Mutating a helical minibinder against a ribbon-helix-helix protein

The starting design is a 93-residue minibinder that rests its second, third and fourth helices against a ribbon-helix-helix domain-containing protein.

Target sequence: MCKIFISADPTSYESRTRSVRLHGVVTSIRLENLHWVVLDEIAGRDGMTVAQLIERLYDELVADRGAVGNFSSFLRVCALRYENLIAQGLIPRDATIPIRSLDADRVLGHLPRTPRAVAPPNEEREPNRALN

Starting binder sequence: PLSDAELKAFADLAFRLFDEALAERPPGESDDEFLHRFSETIGERSGMPEDAQDVLTEQFTKYVEANGAQPPSEEQRRAIYEAARAKYRLVNQ

The binder's second helix lies along the target's strands, meeting Thr17, Ser19, Val26 and Ser28. Its third helix offers acidic side chains to a row of target arginines, Arg16, Arg18 and Arg21, and its fourth covers the target loop from Gly47 to Thr49. All structures and effects here come from computational predictions of the interface, not from measurements. Each variant is made from the best design so far, called the parent.

Once Thr57Asp is introduced, the design becomes a tighter binder in the prediction. Binder Thr57, on the third helix, has no lasting partner, whereas the aspartate forms a salt bridge with target Arg21. That arginine gives up its bridges to binder Glu50 and Asp54 and gains hydrogen bonds with Ser39 and Gln53, suggesting that position 57 is a better place for its countercharge. This variant becomes the parent.

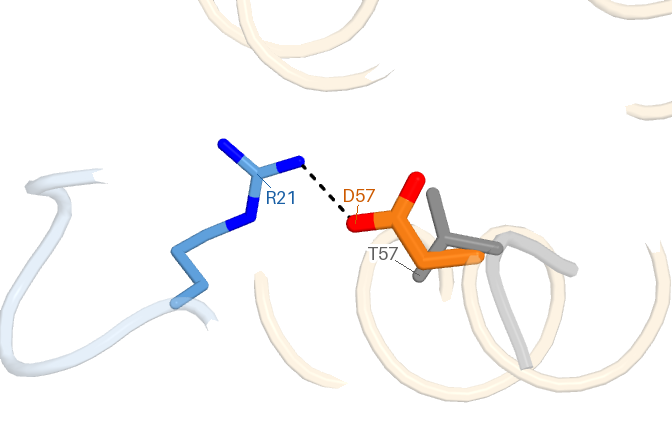
Thr57Asp beside target Arg21, with the old side chain in gray, the new one in orange and the target in blue. Only one of the repeated predictions is pictured each time, with dashes for its possible hydrogen bonds; the description keeps to bonds found in a majority of the models.

Under Glu40Ala/Glu65Arg, predicted affinity drops steeply. In the parent, binder Glu40 rests against target Val26, while binder Glu65 lies along target Arg16 and pairs with Arg18. The variant cannot be placed reliably on the target. Repulsion between arginines is a plausible cause, but trimming position 40 may also contribute.

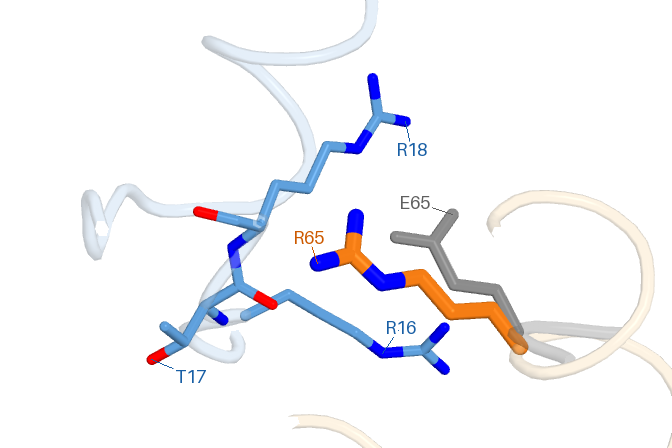
Glu65Arg laid onto the parent's pose, with target Arg16, Thr17 and Arg18.

The Gly43Ala/Leu90Arg variant's computed affinity for the target decreases. Binder position 43 only grazes target Arg21 with either residue, and position 90 trades contact with target Gly47 for a hydrogen bond to the Gly44 backbone. Meanwhile Arg21 leaves binder Asp57 and returns to Glu50 and Asp54, which may undo the earlier gain.

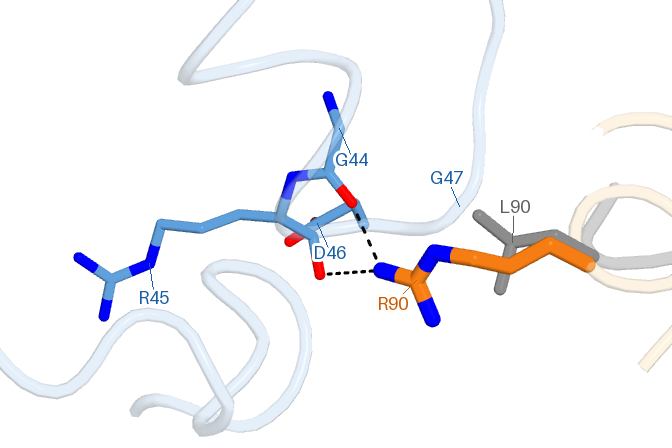
Leu90Arg near target Gly44, Arg45, Asp46 and Gly47.

Versus the parent, Leu90Arg alone is predicted to be an equally good binder. The arginine keeps the contact with target Gly47 and adds hydrogen bonds to the backbone of Gly44 and Arg45, perhaps only replacing bonds to water. This points to Gly43Ala, alone or in combination, as the liability in the preceding pair. The parent is retained.

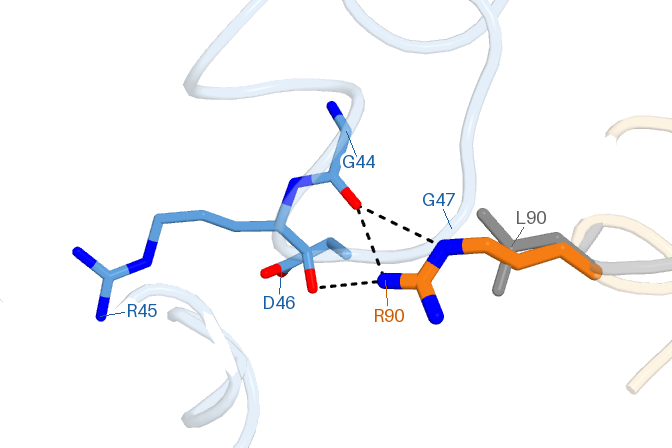
Leu90Arg with the target stretch from Gly44 to Gly47.

With Glu58Asp in place, the binder is expected to underperform the parent by a wide margin. Binder Glu58 lies against target Thr49 and hydrogen-bonds to the Val50 backbone, despite the nearby negative charge of target Asp40. Aspartate, one carbon shorter, loses those contacts while staying near Asp40. Even a conservative swap can be costly where reach seems to matter.

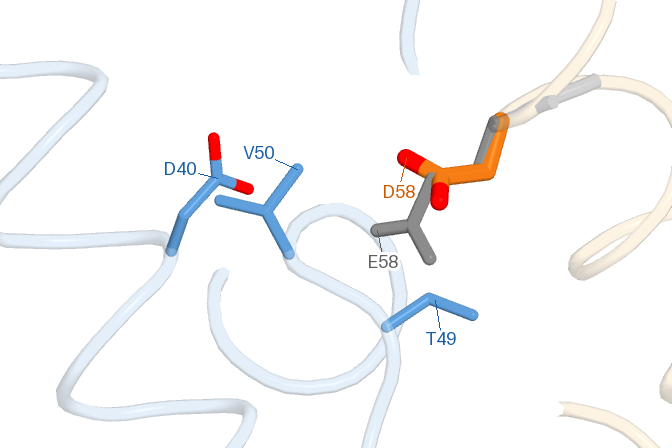
Glu58Asp among target Asp40, Thr49 and Val50.

Once His36Met/Asp54Asn is introduced, the design becomes a much weaker binder by prediction. Binder His36 hydrogen-bonds to target Ser19 and Ser28 and touches Val26, while binder Asp54 makes only glancing contacts. Methionine cannot replace the histidine's polar bonds, but with two mutations and no trustworthy bound structure, the cause stays open.

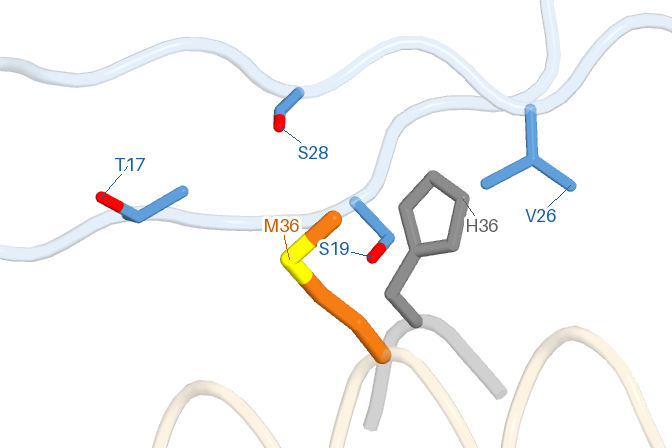
His36Met facing target Thr17, Ser19, Val26 and Ser28.

Under Glu65Arg/Val91Met, modelled affinity falls sharply, and the binder's placement becomes uncertain. The charge reversal again removes the partner of target Arg18, while methionine lengthens a side chain that sat against target Gly47 and Met48. Suspicion grows around Glu65Arg, although it has not been tested alone.

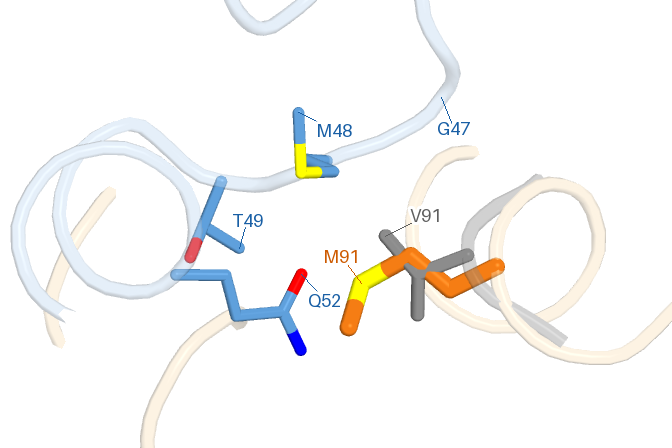
Val91Met laid onto the parent's pose, with target Gly47, Met48, Thr49 and Gln52.

The Ser39Asp/Gln53Trp variant's predicted affinity decreases greatly. Both parent residues hydrogen-bond with target Arg21, Ser39 through a backbone bond, and the serine also touches target Val26. No dependable complex emerges. A charge beside the nonpolar valine could be responsible, as could a bulky ring crowding the arginine.

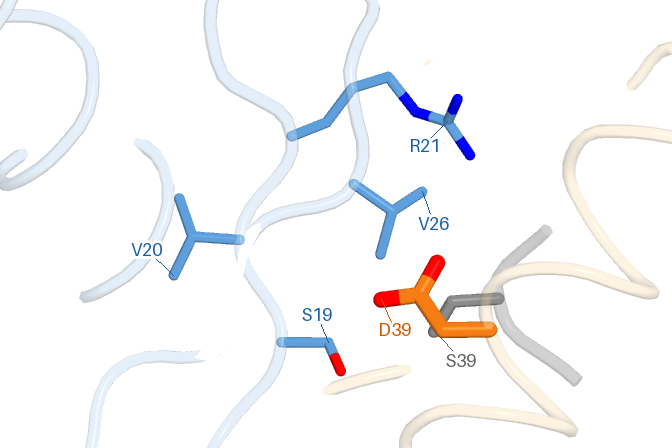
Ser39Asp near target Ser19, Val20, Arg21 and Val26.

Versus the parent, Asp32Leu/Val91Ile is predicted to be by far the weaker binder. Binder Asp32, on the second helix, leans on target Thr17, and Val91, on the fourth, meets target Gly47 and Met48. The variant has no reliable docking arrangement, and these modest contacts do not explain so large a loss.

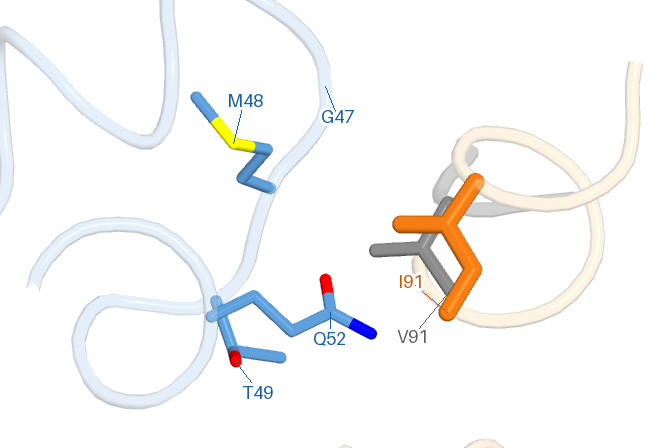
Val91Ile beside target Gly47, Met48, Thr49 and Gln52.

With Ser39Phe/Val91Ile in place, the binder is expected to outbind the parent. Binder Phe39 keeps the backbone hydrogen bond with target Arg21 and covers Ser19 as well as Val26, while Ile91 sits more loosely on the target loop than valine did. Binder Asp54 also gains a hydrogen bond to target Gln52. Burying strand surface under an aromatic ring is an appealing explanation, though neither mutation is isolated. Both are carried forward.

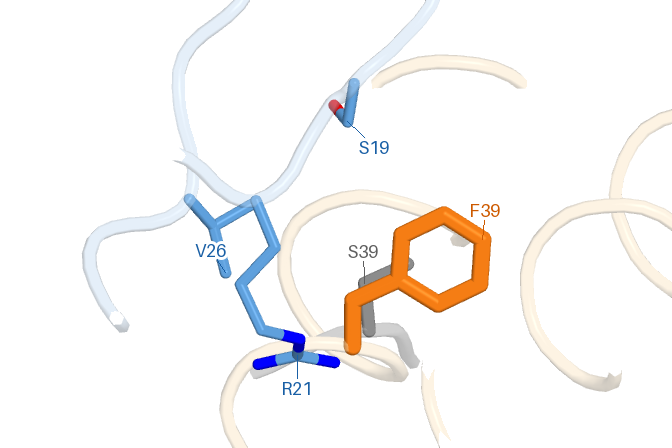
Ser39Phe against target Ser19, Arg21 and Val26.

Once Asp57Ser/Glu65Lys is introduced, predicted binding becomes far weaker, with no credible bound geometry. The mutations remove the acids that pair with target Arg21 and Arg18, and lysine brings positive charge toward an already positive surface. Lost charge complementarity is the likely reason.

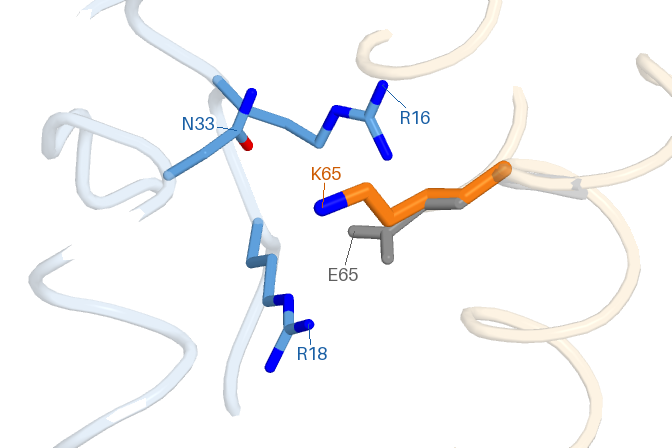
Glu65Lys laid onto the parent's pose, with target Arg16, Arg18 and Asn33.

Under Asp57Tyr/Glu65Gln, computed affinity moves far downward, and the complex is again poorly defined. The same acids are replaced, this time by neutral residues. Avoiding repulsion is apparently not enough, although the bulk of tyrosine near target Arg21 could add its own penalty.

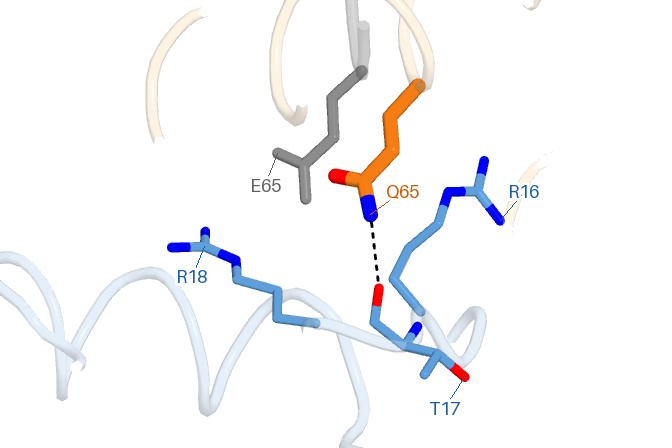
Glu65Gln alongside target Arg16, Thr17 and Arg18.

The Asp32His/Glu58Leu variant's modelled affinity decreases steeply. Binder His32 still meets target Thr17, and Leu58 still meets target Thr49, but binder Asp54 loses its hold on target Gln52 and Lys87 loses packing against target Met48. Leucine may be a poor neighbor for the polar backbone near Thr49, yet the contacts explain the size of the drop only in part.

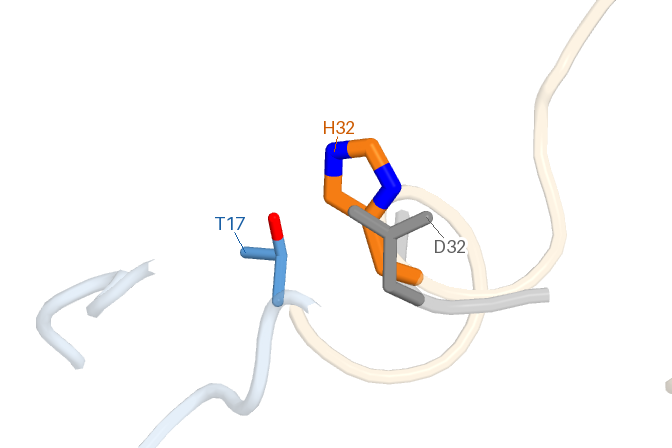
Asp32His next to target Thr17.

Versus the current parent, which carries Phe39 and Ile91, Leu90Arg is predicted to bind about equally well. Leucine's contact with target Gly47 gives way to a hydrogen bond to the backbone of target Gly44. The exchange looks even, and leucine stays.

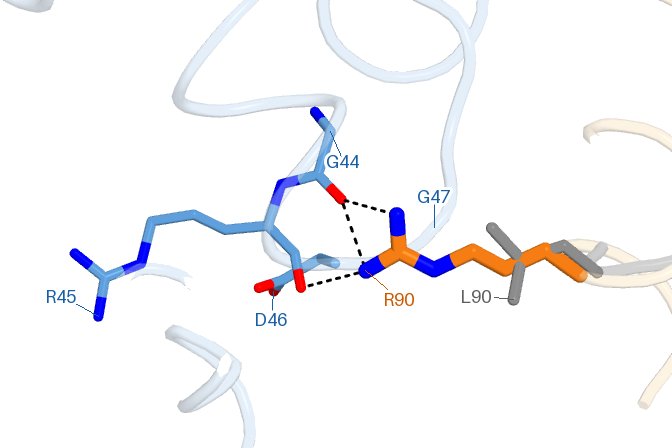
Leu90Arg beside target Gly44, Arg45, Asp46 and Gly47.

With Asp54Gln/Lys62Tyr in place, the binder is predicted to outbind the parent. The longer Gln54 keeps the hydrogen bond to target Gln52, reaches the Arg21 backbone and rests on Ala51. Binder Lys62 had no consistent partner, whereas Tyr62 lies against target Asp40 and hydrogen-bonds to it. Binder Glu50 also picks up target His23. Either of these third-helix mutations could supply the gain, and both enter the parent.

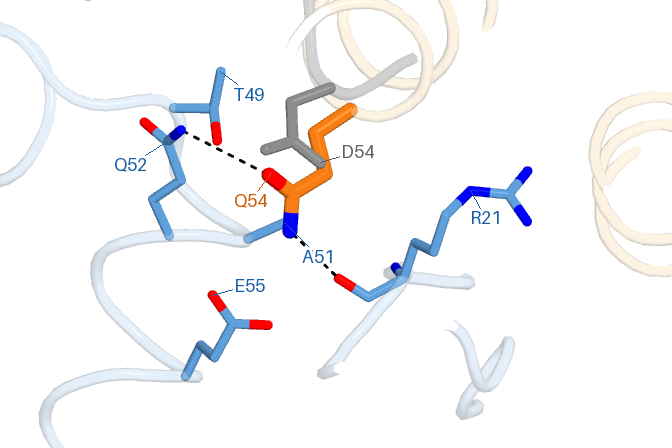
Asp54Gln among target Arg21, Thr49, Ala51, Gln52 and Glu55.

Once Gly43Glu is introduced, the design is computed to be a far weaker binder. The glutamate forms a salt bridge with target Arg21, which glycine only brushed, but binder Glu50 loses its contact with that arginine. Together with the earlier alanine result, this suggests that a side chain here disturbs the arrangement around Arg21, even when its charge looks suitable.

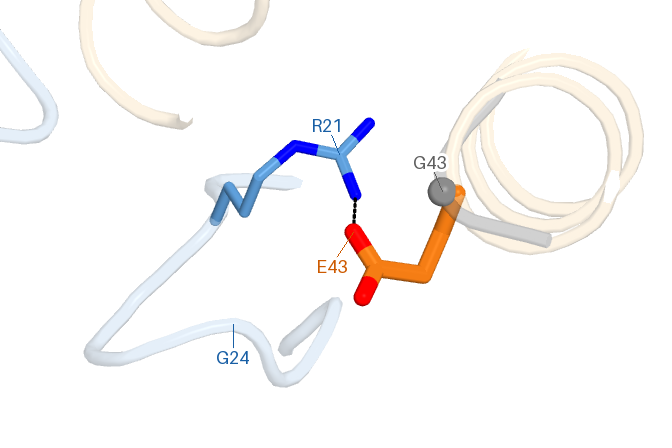
Gly43Glu near target Arg21 and Gly24.

Under Gln54Asp/Asp57Thr, which restores two starting residues, predicted affinity moves downward. Binder Asp54 still bonds to target Gln52 but no longer reaches the Arg21 backbone, and Thr57 cannot keep the salt bridge. Binder Phe39 also loses its bond with Arg21, and Glu50 lets go of target His23, so these contacts seem to support one another.

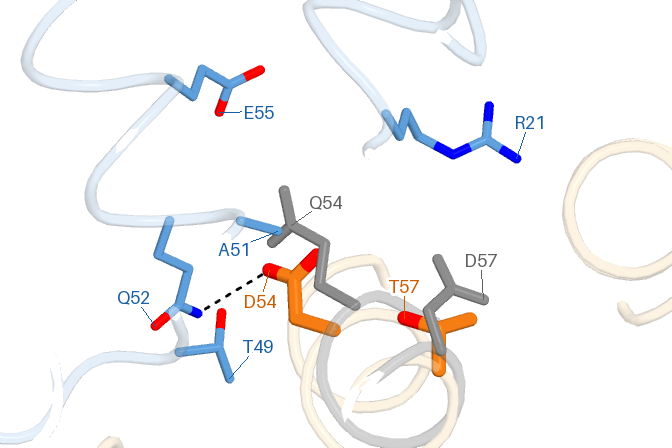
Gln54Asp/Asp57Thr with target Arg21, Thr49, Ala51, Gln52 and Glu55.

The Glu50Asp/Leu90Arg variant's expected affinity decreases. Binder Glu50 lies against target Arg21 and His23 and hydrogen-bonds to the backbone of His23 and Gly24, a loop that aspartate scarcely reaches. Binder Arg90 bonds to the target backbone at Gly44 and Arg45. Since Leu90Arg alone was neutral in earlier parents, the shortened acid is the likelier cause.

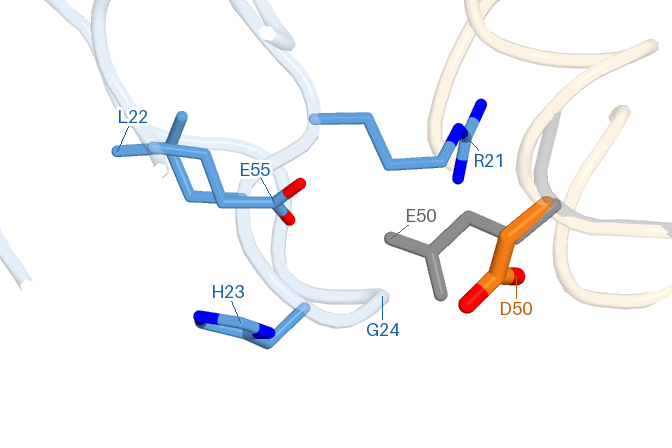
Glu50Asp beside target Arg21, Leu22, His23, Gly24 and Glu55.

The best design overall carries Ser39Phe/Asp54Gln/Thr57Asp/Lys62Tyr/Val91Ile. Its interface is modelled with confidence, and it is predicted to bind far better than the starting design.

Final binder sequence: PLSDAELKAFADLAFRLFDEALAERPPGESDDEFLHRFFETIGERSGMPEDAQQVLDEQFTYYVEANGAQPPSEEQRRAIYEAARAKYRLINQ

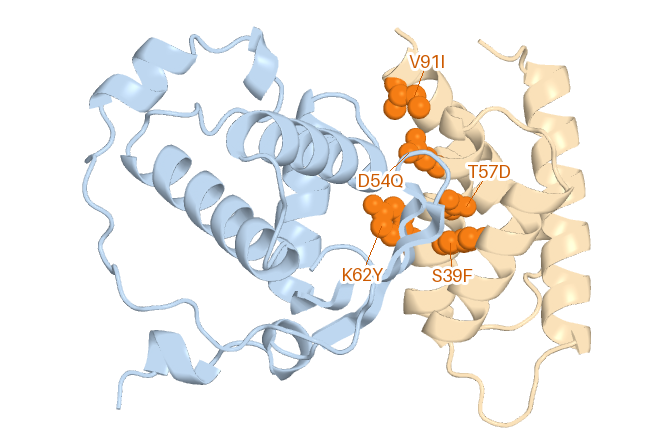
The final complex, with the target in pale blue, the binder in pale orange and the side chains that differ from the start as orange spheres.

The predictions favor a binder that answers the target's strand arginines with well-placed acids: Asp57 for target Arg21, and Glu65 for target Arg16 and Arg18. They also favor polar side chains long enough to reach the target's backbone, namely glutamate at binder positions 50 and 58 and glutamine at 54, with Gln53 helping to hold Arg21. In the best design, binder His36 and Phe39 cover target Ser19 and Val26, Tyr62 offers a hydrogen bond to target Asp40, and Lys87, Leu90 and Ile91 line the target loop at Gly47 to Thr49. Phe39 with Ile91, and Gln54 with Tyr62, are supported only as pairs.

The predictions disfavor shortening the glutamates at binder positions 50 and 58, adding a side chain at Gly43, and neutralizing or reversing the acids at 57 and 65. Variants replacing binder Asp32 also fare badly, though always with a second mutation and for unclear reasons. Position 90 accepts leucine or arginine equally. On this target, a new hydrogen bond or salt bridge does not by itself bring a predicted gain, so each should be weighed against the contacts it displaces.